# Antibody variants against subunit E of 1,2-phenylacetyl-CoA epoxidase

The target is the 2Fe-2S ferredoxin-type domain of Escherichia coli 1,2-phenylacetyl-CoA epoxidase subunit E: QKVTVRQDGRDREIVLNADDESILDAALRQGADLPYACKGGVCATCKCKVLRGKVAMETNYSLEPDELAAGYVLSCQALPLTSDVVVDFDAKG

The starting Fv, numbered sequentially along each chain: VH: QVQLQESGPGLVKPSETLSLTCTVSGFSVSDQQLHWVRQAPGKGLEWLGVIWLDGATDYNTPFTSRLTISVDTSKNQFSLKLSSVTAADTAVYYCARDNVYDGLHWGQGTLVTVSS VL: EIVLTQSPDFQSVTPKEKVTITCRASQSVGISLHWYQQKPDQSPKLLIKHASTLESGIPSRFSGSGSGTDFTLTINSLEAEDAATYYCQQDYIPPPTFGQGTKLEIK

Co-folded model of the target and the binder:
């Protein structure tokens, strides 16, 4: 399954396999330099905005309801649900 | 309360452009995936297109040459233009939205009749 | 384009009975399948999202199951107000598509 990761004005296509636990993990495995700290859902360092498609999050201890409503997700906890997911790490809250 | 409300002319002449506006409240048009769907009388649901959070659009194949979906963030509205209409375009038109976690939430719908 | 085929097209049912509606996708959609209820002269209303998650405010007699290509909507004890047309919808691969609908009537 594929996810487009937007960072620094550029798009990178990331391929998730069955062993990837998150969009972040798959992107890091494929050489992307993305922000993270805890990877546990307790901080917002891995926050990104979903521009297209849908994702599921396993754990969310840091994003507030208004951030969720605006399309933000924790990339360290997120897996794509649709085939056309685009996430944007350049978006600021 | 989150609400979507379609508005526009109920009668459009053949060959002209159908133009509808969806006015939303309770959320920002810039934070949602925004859709148009229609339903001909007595028929099923037909997805027309979407405008994504980054402003990109995807249109259902039969409509790619005739359909434009756009957003006006200052008015918290999005709109549909469908050019060169025929009687086959007579339908109830719904605006709808979803987000990254959800399915579609629909407006009340507006009937548009294409007739001379 | 993913074709969704619902079964049955129409069913006349007795109140309090269990009703099962199926939706079959022409290829896998994972769990990206949603169910809507449409009463006469009304807009569709979201019932079930992501195959099995009940939308807030929807009675618990509604449930959904399935993944991949085979999905089911169940009404465990039919109420008179459940007479409506039911649609499944996928959004896994653009364009999003709808099933042809299943009309339920009360005997």

All structures and binding effects here are computed, and none is measured.

1. The starting design is the current lead, and VH Q32I changes a CDR-H1 glutamine that hydrogen-bonds to the backbone of target Ala69. The variant ranks lower. Isoleucine finds no steady partner, and VH Tyr101 loses its contacts with target Tyr72 and Val73. This disturbance of CDR-H3 may matter more than the Ala69 bond itself.

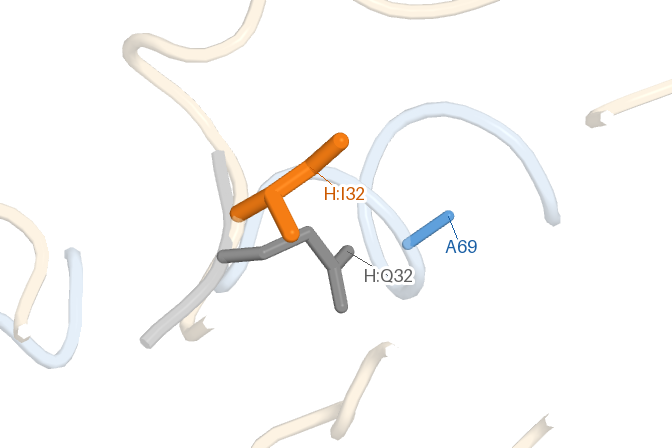
VH Q32I beside target Ala69, with the old side chain gray, the new one orange and the target blue. These views use one predicted model apiece and draw its polar contacts as dashes; the text counts only contacts that most of the models share.

2. VH V100P changes a CDR-H3 valine nestled among target Val50, Lys54, Val55, Gly71 and Val73. Predicted affinity is about the same. Proline packs against only Val50 and Gly71 but gains a main-chain hydrogen bond with Val55, apparently an even trade.

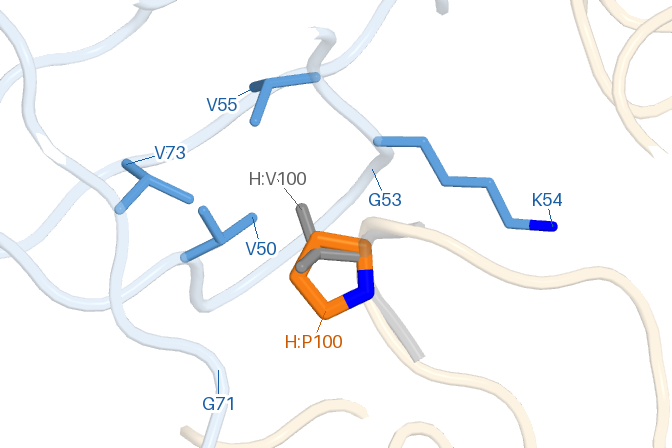
VH V100P among target Val50, Val55, Gly71 and Val73.

3. VH D54E lengthens a CDR-H2 acid that rests on target Leu51 and forms a salt bridge with Arg52. The ranking hardly moves. Glutamate keeps both interactions, so the site seems to accept either acid. VH Gln32 loses its bond to target Ala69 without evident cost.

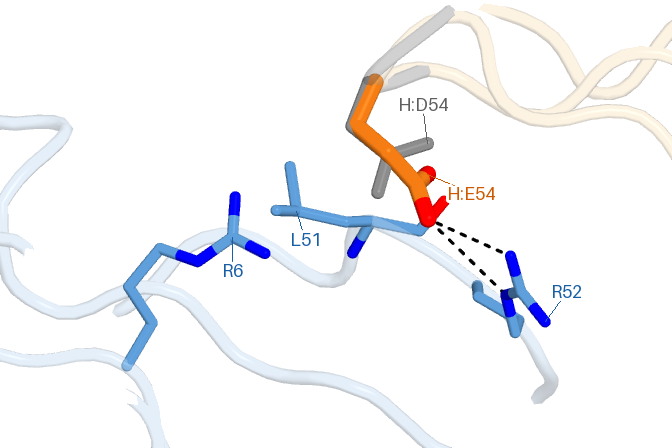
VH D54E with target Arg6, Leu51 and Arg52.

4. VH Q32W/W52Q and VL S32W/Y92L come together. The old residues contact, respectively, target Ala69, Arg52, Leu81 and the stretch from Leu81 to Ser83. This variant is far inferior by the score. Its placement on the target is too uncertain to interpret, and no single change can be blamed.

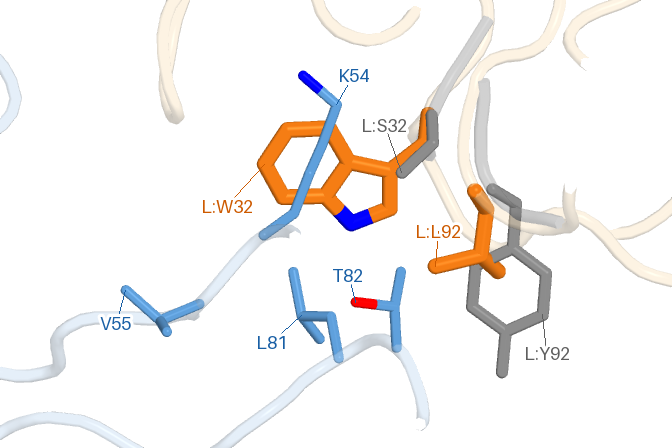
VL S32W/Y92L near target Lys54, Leu81 and Thr82, with the old binder laid onto the new pose.

5. VH D54W puts an indole in place of the acid that meets target Leu51 and Arg52. Predicted affinity is far lower. Tryptophan still touches Leu51, but its position's salt bridge is gone, as are the bonds from VH Leu53 and Gln33 to the target backbone. Although VH Asp58 picks up Arg52, lost charge and added bulk probably unseat the loop.

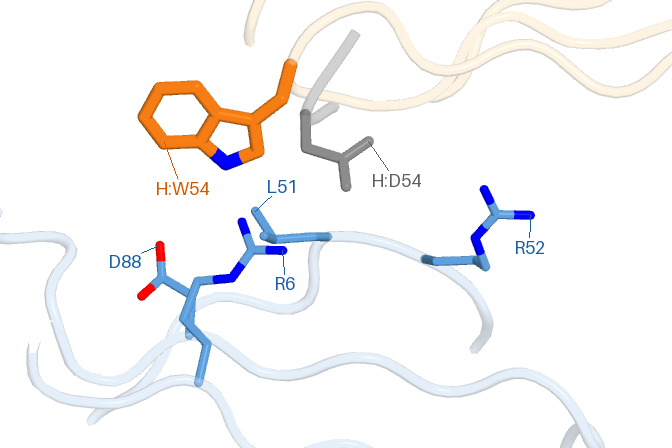
VH D54W with target Arg6, Leu51, Arg52 and Asp88.

6. VH D31L replaces a CDR-H1 aspartate that pairs with target Lys49 and leans on Ala70. The variant ranks about level with the current lead. Leucine keeps only the Ala70 contact, which suggests that this salt bridge contributes little.

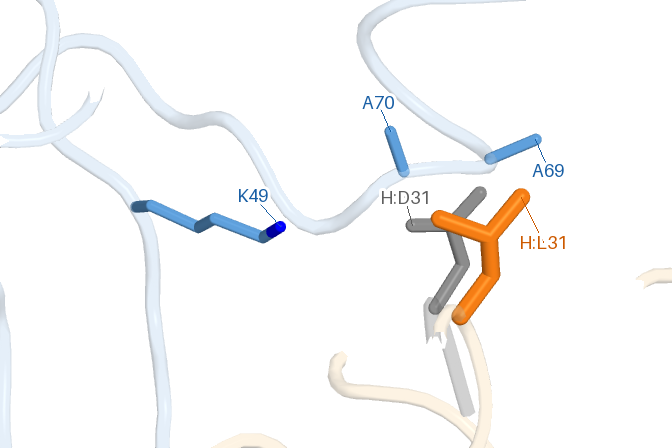
VH D31L beside target Lys49, Ala69 and Ala70.

7. VH A56V enlarges a CDR-H2 alanine that just grazes target Arg52. It ranks slightly higher and becomes the current lead. Valine now packs against the arginine, and its extra methyl groups probably fill a small gap beside that long side chain.

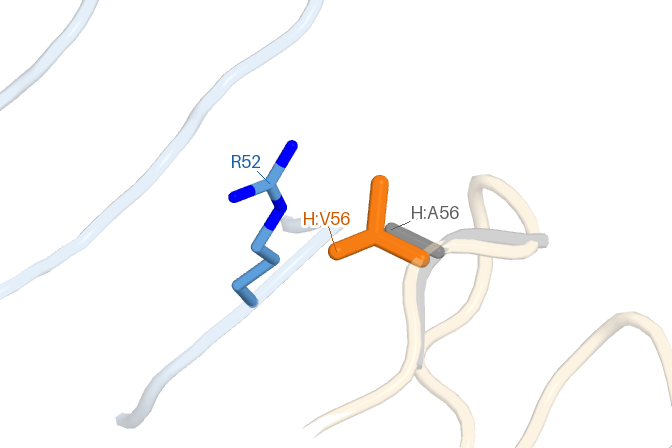
VH A56V beside target Arg52.

8. VH V100Q puts an amide where valine contacts target Val50, Lys54, Val55, Gly71 and Val73. Predicted affinity is higher, and the change is carried forward. Glutamine retains much of the packing, makes the main-chain bond with Val55, and hydrogen-bonds to the backbone of Leu68 and Tyr72, while VH Tyr101 gives up its own bond to Tyr72. Since proline also bonded to Val55 without a gain, the side-chain bonds are the likelier cause.

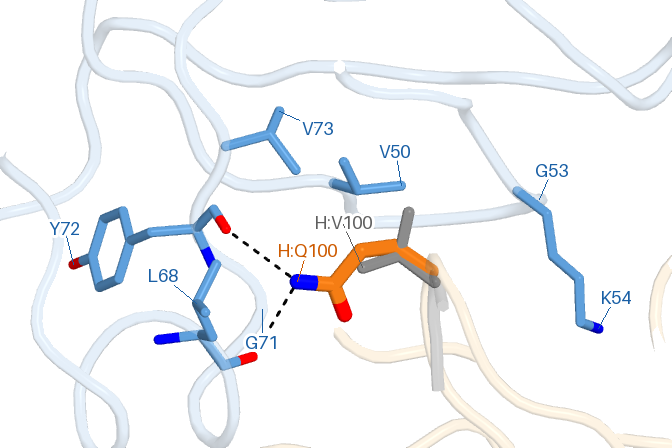
VH V100Q among target Val50, Leu68, Gly71, Tyr72 and Val73.

9. VL S32I changes a CDR-L1 serine that hydrogen-bonds to the backbone of target Leu81. By the score, the variant is inferior. Isoleucine lies against Leu81, but across the interface VH Gln33 loses its bond to target Gly53 and VH Asp54 its salt bridge to target Arg6. A β-branched side chain here may shift how the whole Fv sits.

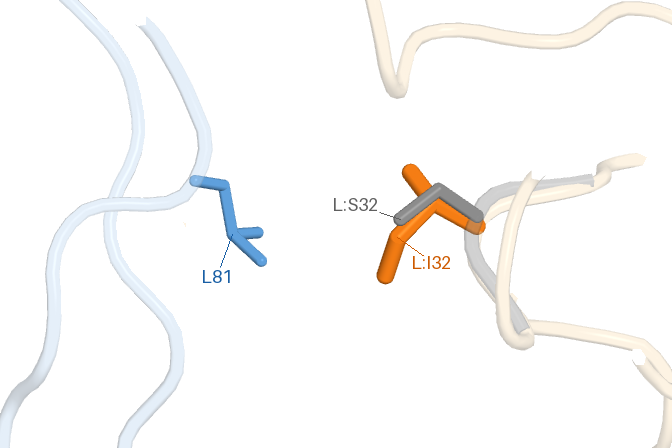
VL S32I beside target Leu81, with the old binder laid onto the new pose.

10. VL H50A trims a CDR-L2 histidine that lies against target Leu81. Predicted affinity is essentially unchanged. Alanine makes no lasting contact, so the histidine's packing appears dispensable.

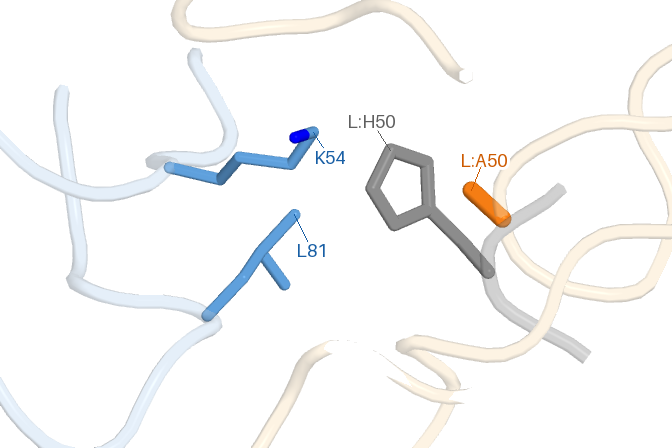
VL H50A with target Lys54 and Leu81.

11. VH Q33Y replaces the CDR-H1 glutamine bonded to the backbone of target Gly53. Slightly superior by the score, this becomes the current lead. Tyrosine preserves the bond and lays its ring along target Leu51, Arg52 and Gly53. That added surface probably outweighs losses elsewhere, including the salt bridge from VH Asp31 to target Lys49.

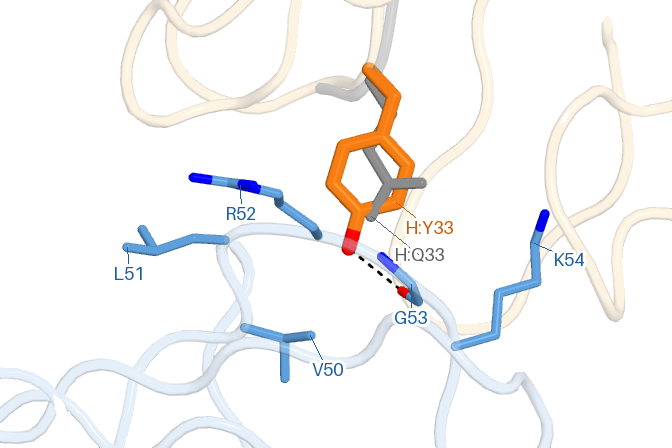
VH Q33Y along target Leu51, Arg52 and Gly53.

12. VL P94T changes a CDR-L3 proline resting on target Asp84. The two designs rank about equally. Threonine has no steady partner, while VH Phe27 gains a contact with target Ala69. Either the proline contact is minor or gains elsewhere offset it.

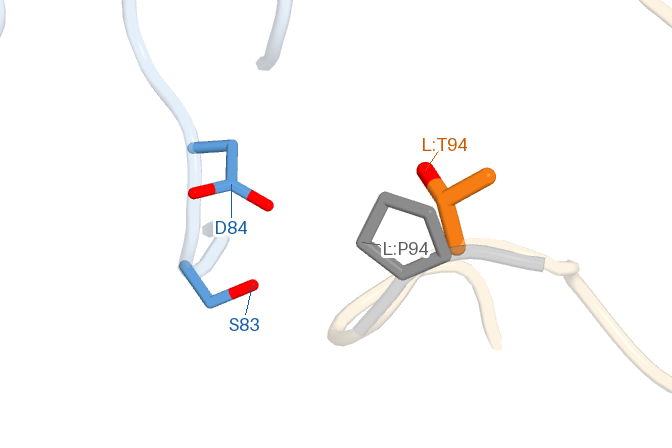
VL P94T beside target Ser83 and Asp84.

13. VH S30Q/Q100W is combined with VL S32Y/Y92S. VH Ser30 grazes target Lys49, and VH Gln100 bonds to the target backbone at Val55, Leu68 and Tyr72. VL Ser32 bonds to target Leu81, and VL Tyr92 holds target Leu81 to Ser83. Predicted affinity stays about where it was. VH Trp100 packs broadly, including on target Val55, Leu68 and Val73, and VL Tyr32 meets target Leu81, but VL Ser92 and VH Gln30 only brush the surface. The new aromatic packing may offset the lost bonds to target Ser83, though the effects cannot be separated.

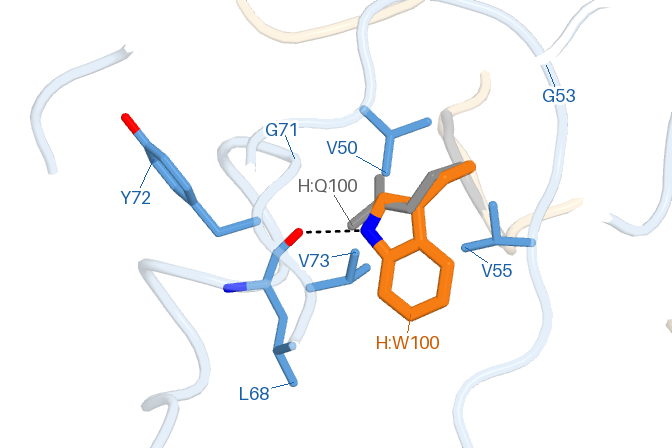
VH Q100W among target Val50, Val55, Leu68 and Val73.

14. VH N99L changes a CDR-H3 asparagine in marginal contact with target Gly53 and Lys54. There is no clear change in rank. Leucine reaches target Ala69 and Gly71, but VH Gln100 loses its bond to target Tyr72 and VH Tyr101 its contact with target Leu68, so the loop seems merely to exchange contacts.

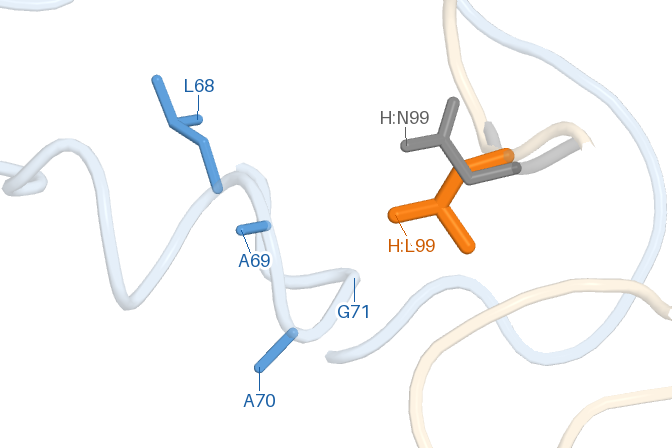
VH N99L near target Leu68, Ala69, Ala70 and Gly71.

15. VH Q100V/Y101F comes with VL S32A/I93T. VH Gln100 bonds to target Val55, Leu68 and Tyr72, and VH Tyr101 touches Leu68. VL Ser32 bonds to target Leu81, and VL Ile93 scarcely reaches target Ser83. The variant ranks slightly higher, and all four changes enter the current lead. VH Val100 keeps the main-chain bond to Val55, VH Phe101 covers target Met57, Leu68 and Val73, and VL Thr93 hydrogen-bonds to Ser83, while VL Ala32 makes only glancing contact. The new packing and bond plausibly repay the lost glutamine and serine bonds, but no change is tested alone.

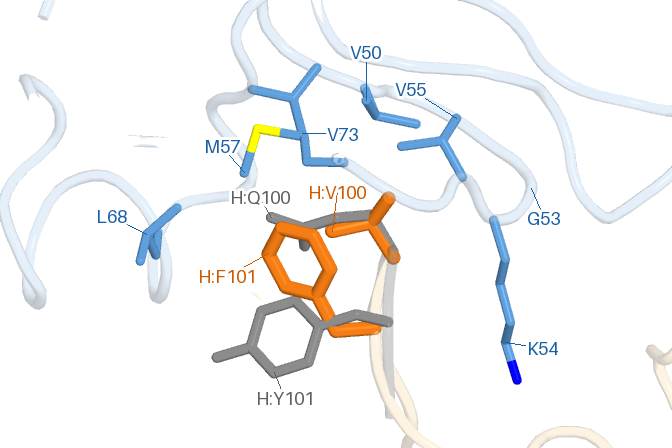
VH Q100V/Y101F among target Val50, Val55, Met57, Leu68 and Val73.

16. VH W52D/L53F is paired with VL D91S/Y92N. The old VH residues hold target Arg52 and Leu51, VL Asp91 forms a salt bridge with target Lys54, and VL Tyr92 grips target Thr82 and Ser83. The variant ranks far lower, and no reliable binding mode emerges. Altering CDR-H2 and CDR-L3 together probably removes too many anchors, but which matters most is unresolved.

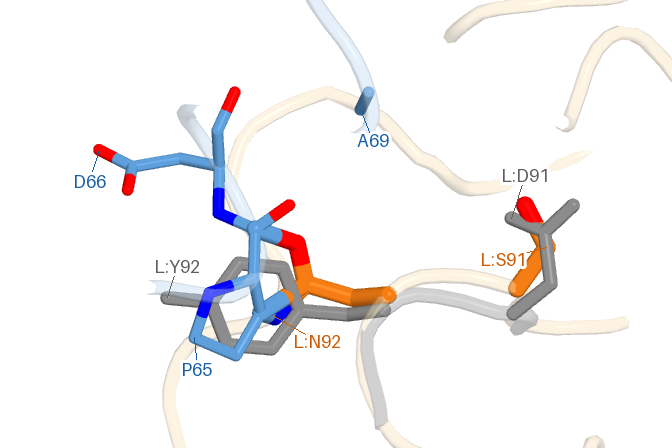
VL D91S/Y92N near target Pro65, Asp66 and Ala69, with the old binder laid onto the new pose.

17. VH V100P returns, now replacing a valine that touches target Val50, Lys54 and Val55 and already has the main-chain bond to Val55. The score again finds little difference. Proline keeps that bond and packs against Val50 and Gly71, which appears to be enough.

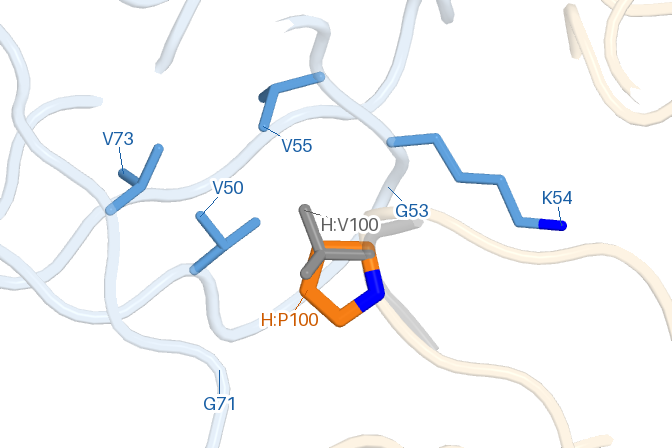
VH V100P with target Val50, Lys54, Val55 and Gly71.

18. VH N99D places a negative charge where asparagine skims target Lys54. Predicted affinity is about the same. Aspartate stays just as peripheral and forms no salt bridge, so being near the lysine seems insufficient.

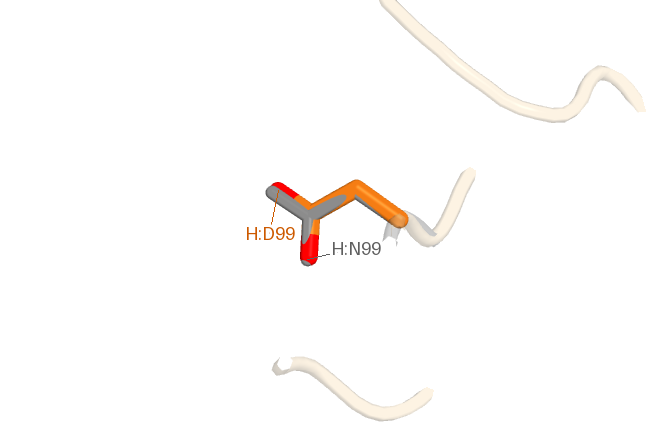
VH N99D, with no target residue close enough to be drawn.

19. VH D98S/V100P is joined by VL P94T/P96Y. VH Asp98 forms a salt bridge with target Lys54, VH Val100 sits against target Val50, Lys54 and Val55, VL Pro94 touches target Asp84, and VL Pro96 has no steady partner. The variant ranks alongside the current lead, which is retained. VH Ser98 loses the salt bridge, VH Pro100 keeps the Val55 bond, and the new VL residues make little or no contact. Gains between CDR-H1 and target Lys49 and Ala69 may compensate.

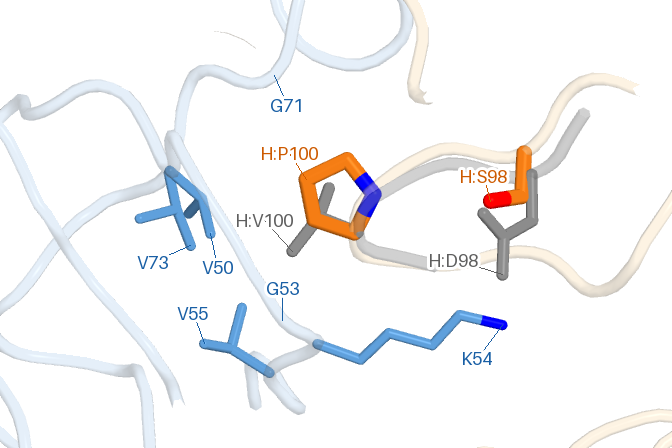
VH D98S/V100P with target Val50, Lys54, Val55 and Gly71.

The best design is variant 15, whose predicted affinity is far higher than the start's and whose interface is confidently modelled. It carries VH Q33Y/A56V/Y101F and VL S32A/I93T, with VH position 100 back at valine.

Its sequence: VH: QVQLQESGPGLVKPSETLSLTCTVSGFSVSDQYLHWVRQAPGKGLEWLGVIWLDGVTDYNTPFTSRLTISVDTSKNQFSLKLSSVTAADTAVYYCARDNVFDGLHWGQGTLVTVSS VL: EIVLTQSPDFQSVTPKEKVTITCRASQSVGIALHWYQQKPDQSPKLLIKHASTLESGIPSRFSGSGSGTDFTLTINSLEAEDAATYYCQQDYTPPPTFGQGTKLEIK

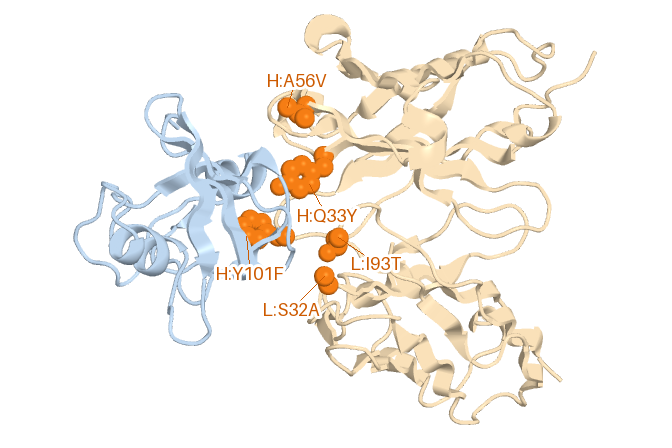
The final complex, with the target pale blue, the binder pale orange and side chains that differ from the start as orange spheres.

The predictions favor a binder built around the target stretch from Val50 to Val55. VH Leu53 and VH position 100 make main-chain bonds to it, and target Arg52 is best served by an acid at VH 54 with packing from VH Tyr33, Trp52 and Val56. Target Lys54 pairs with VL Asp91 and VH Asp98, although the latter is expendable in one combination.

Beside this stretch, VH 100 accepts several side chains that pack against target Val50. Glutamine, which also reaches the target backbone, is the best single change tried there. The best combination instead uses valine, with VH Phe101 on the hydrophobic patch of target Met57, Leu68 and Val73. At the target loop from Leu81 to Ser83, it has a small residue at VL 32 and hydrogen bonds from VL Tyr92 and Thr93.

The predictions disfavor tryptophan in place of the acid at VH 54, isoleucine at position 32 of either chain, and replacing VH Trp52 and VL Tyr92 together with other contact residues. The contacts made by VH Asp31, VL His50 and VL Pro94 appear to matter much less, and those positions leave room for variation.